# Fitting a minibinder to a metal-sulfur cluster assembly factor

The surface this binder covers is made mostly of loops. It includes an acidic turn, a proline-rich stretch around a cysteine, and a patch of aromatic and aliphatic side chains near the C-terminus. The target is a metal-sulfur cluster assembly factor from Actinomycetes, and the 72-residue minibinder meets it with its first and third helices. All structures and outcomes here are computed, and none has been measured.

Target sequence: MTVLMADVLDALREVIDPDLGVNVVDLGFVRDIDLDSSPVVLTMTLTSPACPLTGVMEDQMTAALAGMLTGYEVRWVFRPAWSPALISAEGRNQLAAIGFRL

Starting binder: PSVKERKRELKEEMLDAIDFAAEEQGIPDPELVRDVVKEYVDGVLAKAGDDLLKALNDLRKYFFKLMIYLNR

Predicted complex (target, then binder):
Amino acid sequence: MTVLMADVLDALREVIDPDLGVNVVDLGFVRDIDLDSSPVVLTMTLTSPACPLTGVMEDQMTAALAGMLTGYEVRWVFRPAWSPALISAEGRNQLAAIGFRL
Amino acid sequence: PSVKERKRELKEEMLDAIDFAAEEQGIPDPELVRDVVKEYVDGVLAKAGDDLLKALNDLRKYFFKLMIYLNR
Repeated sequence: MTVLMADVLDALREVIDPDLGVNVVDLGFVRDIDLDSSPVVLTMTLTSPACPLTGVMEDQMTAALAGMLTGYEVRWVFRPAWSPALISAEGRNQLAAIGFRL
Repeated sequence: PSVKERKRELKEEMLDAIDFAAEEQGIPDPELVRDVVKEYVDGVLAKAGDDLLKALNDLRKYFFKLMIYLNR
């Protein structure tokens, strides 16, 4: 069965950073989606080392990707570094609403 | 590892992360930024008990805000 990149990204928009209330795609946390590997590899960027929330977000990914992907691997990387420049316009709007000046 | 050792490891990880981010993003005065971060991390860890979960959450929120501020 063919899984499209756009479908995976749409599903990942259901995954919410529990501190910020903004989805991981709009925050710029999704670095790479390798649909050609076995298992499929989703590379996510960390905003800080030793992030305590990766498990919570991975649980949400499992729910969001159910029936679309099986047997995928999630990689959390700090390098290359996350940057606020990766935040989408919608992510910036939502962060501004909770007090961030971007 | 003991809580004391885990606190030391966490501090080192936080400082290495800010050094790397400062270099990659070209943040001015990286030594000053590092000193500011070190002071904040020391304060958070000094107040932390044996369960570091709250300290980790506080440091994550701090680092996120700092990166936004430095890239304004």

Each design makes substitutions in the reference, the best binder so far, and is compared with it.

## 1. A17->S/L56->R

Does A17->S/L56->R make the binder less sticky in the model? No, it is predicted to be stickier and becomes the reference.

On helix 1, A17 rests against the target's P49 and F78, whereas serine hydrogen-bonds to target S48. On helix 3, L56 touches target P52, while arginine lies along L53 and forms a salt bridge with D19. Both plausibly supply partners for polar groups, but the binder also shifts, and neither can take sole credit.

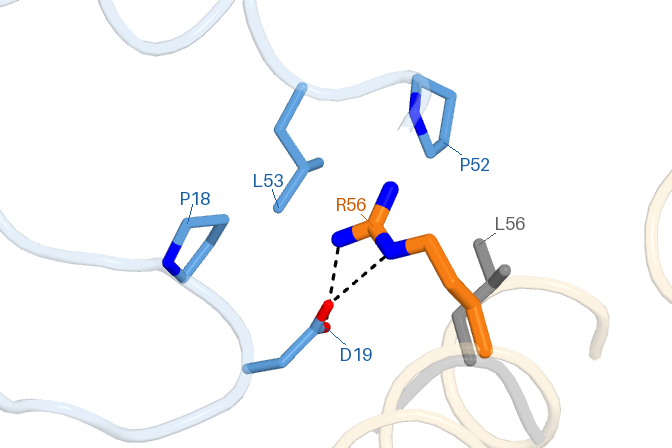
L56->R near target D19, P52 and L53, with the old binder overlaid on the new pose, the old side chain gray, the new one orange and target residues blue. Throughout, dashed lines are the polar contacts of just the one model drawn; the text goes by what most predictions agree on, which may be fewer bonds.

## 2. F20->W

Would F20->W loosen the modelled grip? No, the predicted grip stays about the same, and the reference stands.

Both rings sit against target S48, P49, F78 and A81. The larger tryptophan fits but finds no new partner, which may be why it adds nothing.

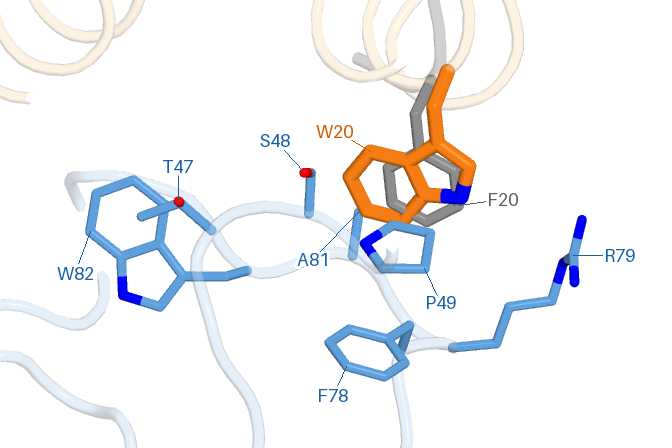
F20->W among target S48, P49, F78 and A81.

## 3. S17->A/N57->R/K65->R

Is S17->A/N57->R/K65->R predicted to be the better binder? No, it is predicted to be worse and is set aside.

Alanine at 17 cannot hydrogen-bond to target S48. Arginine at 57 still touches target D19 but gives up asparagine's bond to its backbone, and arginine at 65 leans on target F100 as lysine does. The lost hydrogen bonds are plausible causes, though neither is tested alone.

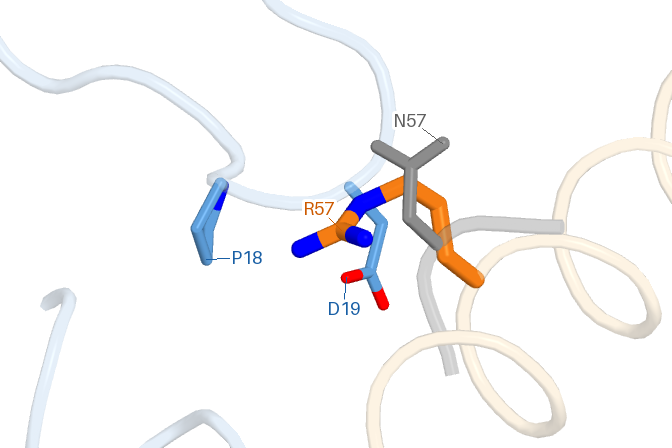
N57->R beside target P18 and D19.

## 4. Q25->L/R60->E/M67->S

If the budget covers only predicted improvements, does Q25->L/R60->E/M67->S qualify? It doesn't; predicted binding falls sharply.

The model cannot place this binder reliably, so only the old contacts offer clues. R60 forms salt bridges with target D17 and D19, and glutamate would probably repel both. Leucine also removes the side chain through which Q25 bonds to the backbone of target W82, while M67 only grazes target P84.

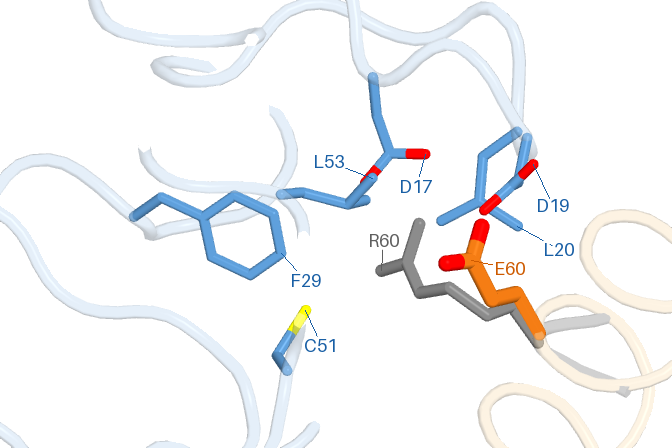
R60->E near target D17, D19 and L53, overlaid on the reference pose.

## 5. S17->T/Q25->K

Is predicted binding preserved with S17->T/Q25->K? No, it is greatly reduced, and no dependable pose emerges.

In the reference, S17 bonds to target S48 and Q25 to the backbone of target W82. Threonine keeps a hydroxyl but adds a branch, and lysine replaces a neutral amide with a charge. The old contacts do not explain so large a drop.

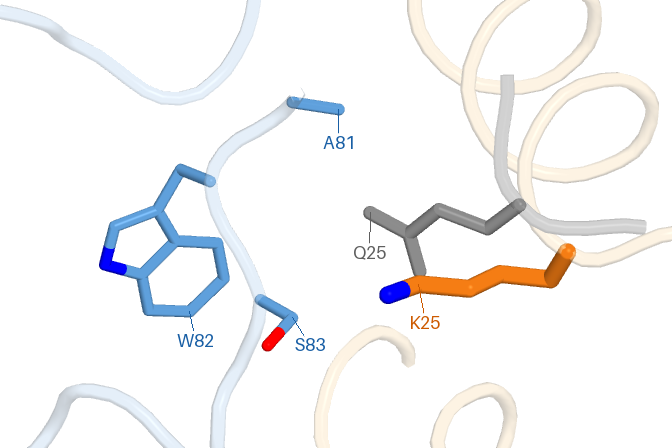
Q25->K near target A81, W82 and S83, overlaid on the reference pose.

## 6. K65->Q

Does K65->Q improve the computed affinity? Yes, predicted affinity rises, and this becomes the reference.

Glutamine keeps lysine's contact with target F100, and also reaches R101 and hydrogen-bonds to its backbone. A neutral amide likely suits the neighbourhood of an arginine better than another positive charge. Nearby, the binder's F64 trades target F29 for I87 and L95.

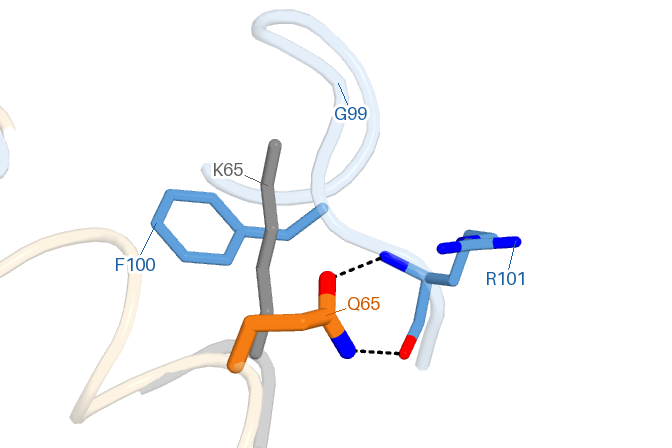
K65->Q beside target G99, F100 and R101.

## 7. E13->F/K61->R/N71->Q

Is E13->F/K61->R/N71->Q expected to be less sticky? No, it is predicted to be stickier, and all three substitutions carry forward.

E13 touches only target P52, whereas phenylalanine covers A50, C51 and P52, a nonpolar stretch that should welcome a ring. Arginine at 61 stays on target F100 and adds a hydrogen bond to the D19 backbone. Glutamine at 71 keeps target P84 and gains a hydrogen bond to R92. Any of these could contribute.

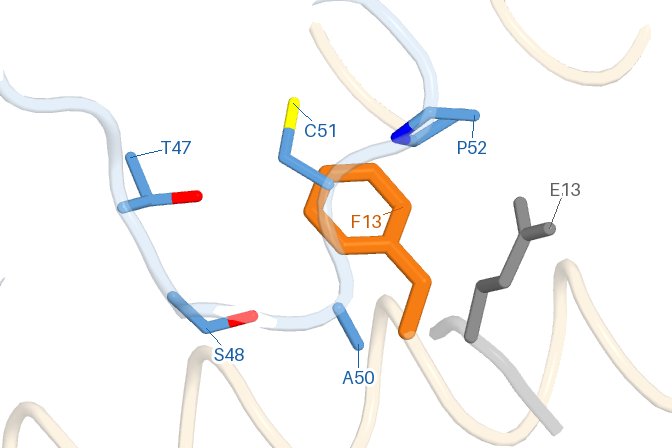
E13->F near target A50, C51 and P52.

## 8. I68->D

Would I68->D cost the binder some of its modelled grip? Yes, the predicted grip loosens greatly, so isoleucine stays.

I68 nestles against target I87 and L102. Aspartate touches P84 and L102 and even forms a salt bridge with target R92, but it loses I87, and the binder's Q65 lets go of R101. The new bridge apparently cannot pay for putting a charge among greasy side chains.

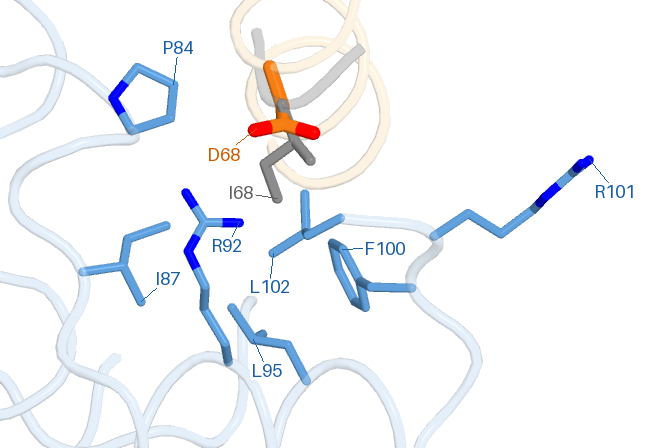
I68->D among target P84, I87, R92 and L102.

## 9. R56->W/I68->L

Does R56->W/I68->L come out as the better binder? No, it is predicted to be far worse, with no trustworthy placement on the target.

Tryptophan cannot replace the salt bridge from R56 to target D19. Leucine keeps position 68 hydrophobic, but its different branching may fit target I87 and L102 less well. The two effects cannot be separated.

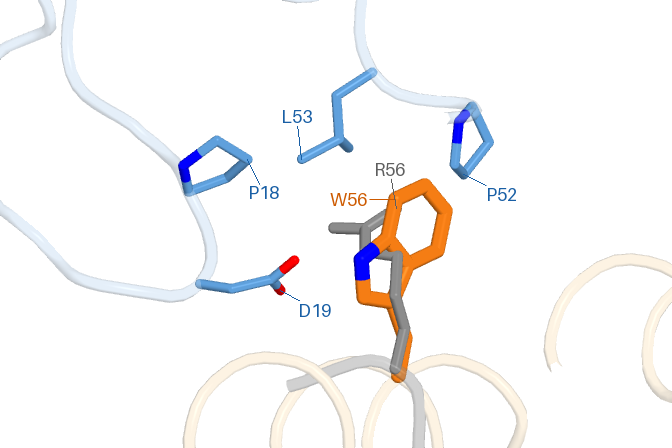
R56->W near target D19, P52 and L53, overlaid on the reference pose.

## 10. Q25->Y

Does Q25->Y earn a place on a shortlist of predicted gains? It doesn't; predicted binding is essentially flat, and the reference is unchanged.

Like glutamine, tyrosine hydrogen-bonds to the backbone of target W82, while its other contact moves from S83 to A81. This looks like an even trade, and it suggests there is room for a ring.

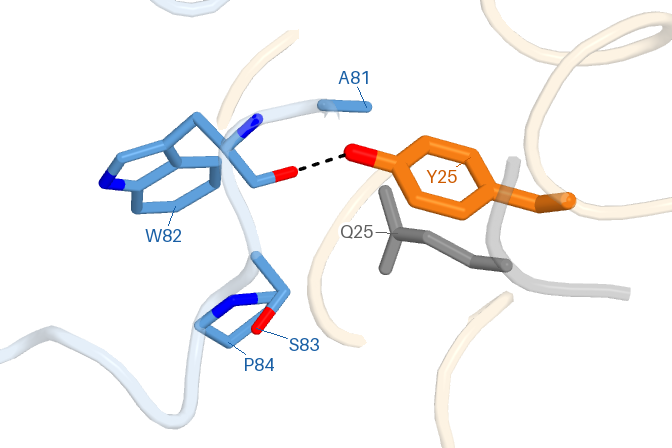
Q25->Y beside target A81, W82 and S83.

## 11. Q25->F/R56->L/R60->S

Does modelled binding survive Q25->F/R56->L/R60->S? No, it is predicted to be much reduced.

The binder shifts, and the salt bridges from both arginines to target D17 and D19 disappear. Serine at 60 manages a hydrogen bond to D19, and leucine at 56 moves onto target P49 and A50. Phenylalanine at 25 touches target A81 without bonding to W82. Losing both charges at the acidic turn is the likeliest cause.

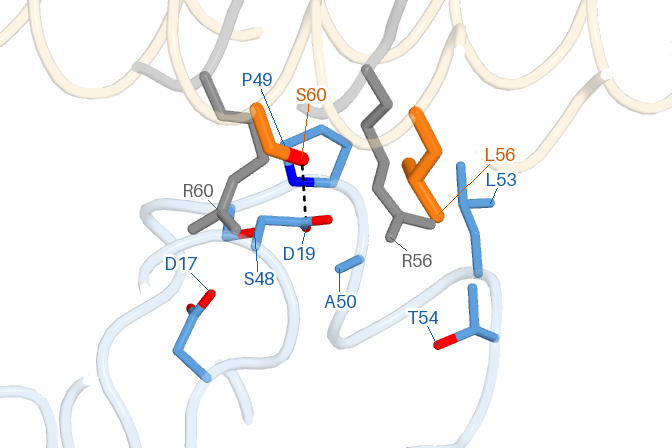
R60->S and R56->L near target D17, D19, P49 and A50.

## 12. F13->I/D16->E/R61->N

Does F13->I/D16->E/R61->N raise the computed affinity? No, predicted affinity drops steeply, and the pose becomes uncertain.

Isoleucine removes the ring covering target A50, C51 and P52, and glutamate lengthens a side chain already touching A50. Asparagine may be too short to span the target's D19 backbone and F100 as R61 does. Which matters most is unresolved.

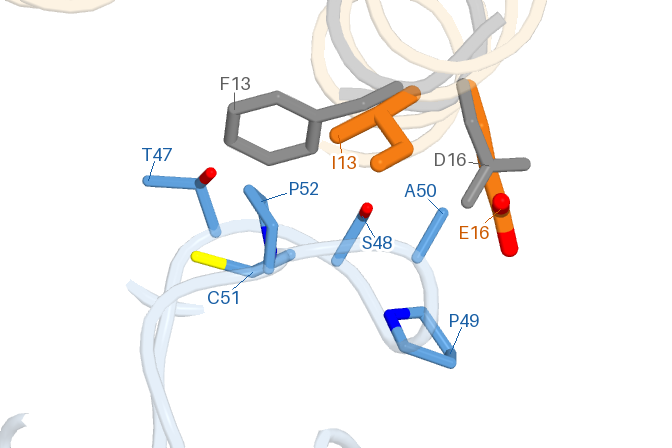
F13->I and D16->E near target A50, C51 and P52, overlaid on the reference pose.

## 13. F20->V/P30->A/R72->Q

Does the model find F20->V/P30->A/R72->Q less sticky? No, it predicts a stickier binder, which becomes the reference.

Contacts explain little here. F20 lies against target P49, F78, R79 and A81, whereas valine merely brushes T47, S48 and A81. Position 30, on helix 2, stays off the interface, and the terminal glutamine grazes target L102 where arginine has no lasting partner. The binder's E24 does gain a hydrogen bond to the target's A81 backbone.

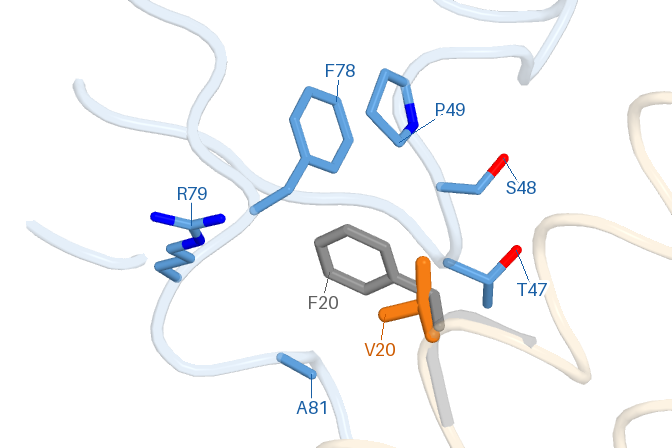
F20->V near target S48, P49, F78 and A81.

## 14. V20->W/Q25->F/N57->R

Would the computed grip slacken with V20->W/Q25->F/N57->R? No, it is predicted to tighten, and this design takes over as the reference.

Tryptophan settles against target S48, P49 and A81, reaching further than valine. Phenylalanine at 25 also rests on A81, giving up glutamine's bond to the W82 backbone. Arginine at 57 touches target D19 without asparagine's backbone bond. Added nonpolar contact may outweigh those lost bonds. All three substitutions appear earlier in neutral or poorer designs, so their surroundings probably matter.

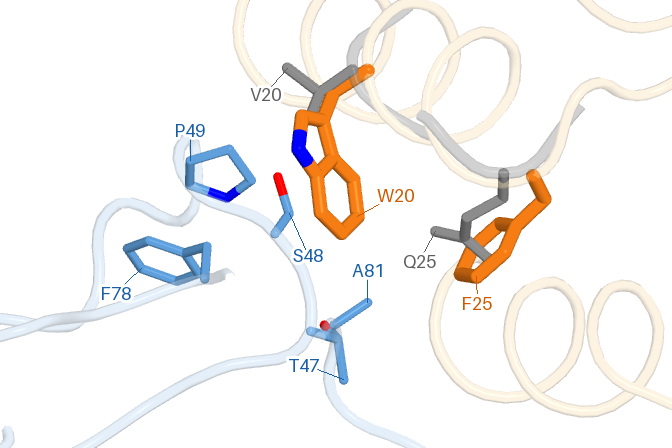
V20->W and Q25->F near target S48, P49 and A81, with the old binder overlaid on the new pose.

## 15. E24->K/R56->S/M67->L

Is E24->K/R56->S/M67->L the better binder by prediction? No, it is predicted to be far worse and is dropped.

E24 forms a salt bridge with target R79, whereas lysine puts like charges together. Serine at 56 loses the bridge to target D19 and the contact with L53. Leucine at 67 keeps target T47 but misses W82, which methionine reaches. All three could hurt.

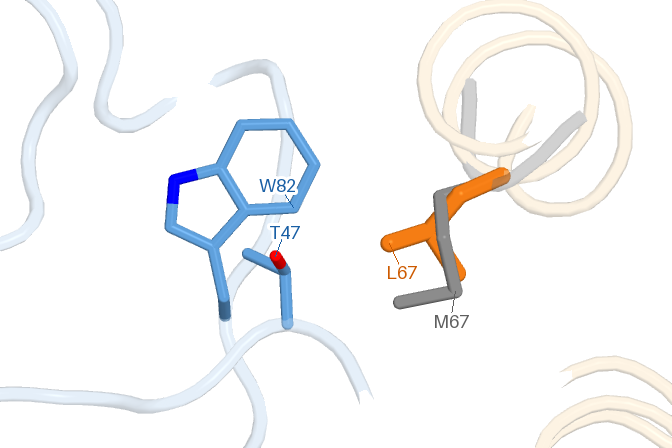
M67->L beside target T47 and W82.

## 16. I18->A/D35->E/L52->V

With funds only for predicted gains, does I18->A/D35->E/L52->V make the cut? It doesn't; predicted binding holds about level, and the reference stays.

These positions lie on helices 1, 2 and 3 respectively. None makes lasting contact with the target before or after, which fits the lack of change.

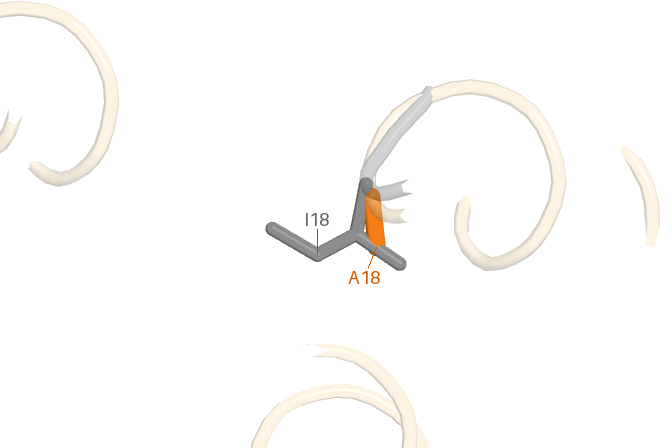
I18->A, with no target residue close enough to be drawn.

## What the predictions favor

The best binder is design 14, predicted to bind far better than the start, with a confidently modelled interface.

Final sequence: PSVKERKRELKEFMLDSIDWAAEEFGIPDAELVRDVVKEYVDGVLAKAGDDLLKARRDLRRYFFQLMIYLQQ

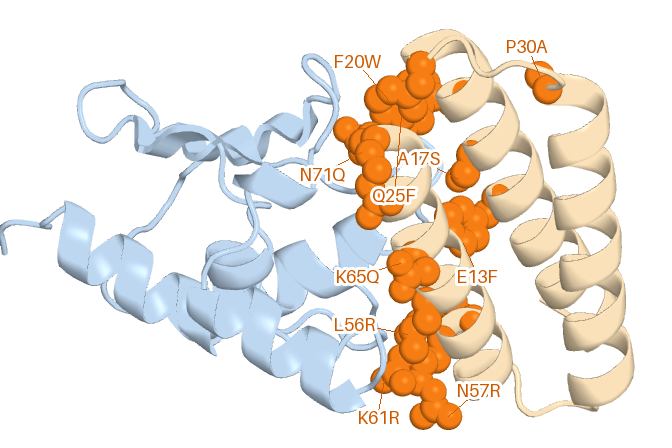
The final complex, with the target pale blue, the binder pale orange and side chains that differ from the start as orange spheres.

The predictions favor positive charge facing target D17 and D19, chiefly from arginines at binder positions 56 and 60, with R57 and R61 alongside. Every design that replaces R56 or R60 fares far worse, although always with other substitutions present.

The target's nonpolar patches appear to want F13 over A50 to P52, M67 against T47 and W82, and I68 against L102. The binder's F63 and F64, never varied, also carry much of the interface, with F64 amid target L20, W82, L95 and F100. Positions 20 and 25 accept rings but seem more flexible.

Among polar contacts, the models favor serine at 17 for target S48, glutamate at 24 for R79, and glutamine at 65 for the R101 backbone, the only gain traced to a single substitution. They argue against aspartate at 68, even with a salt bridge on offer, and against matching the target's charge at 24 or 60.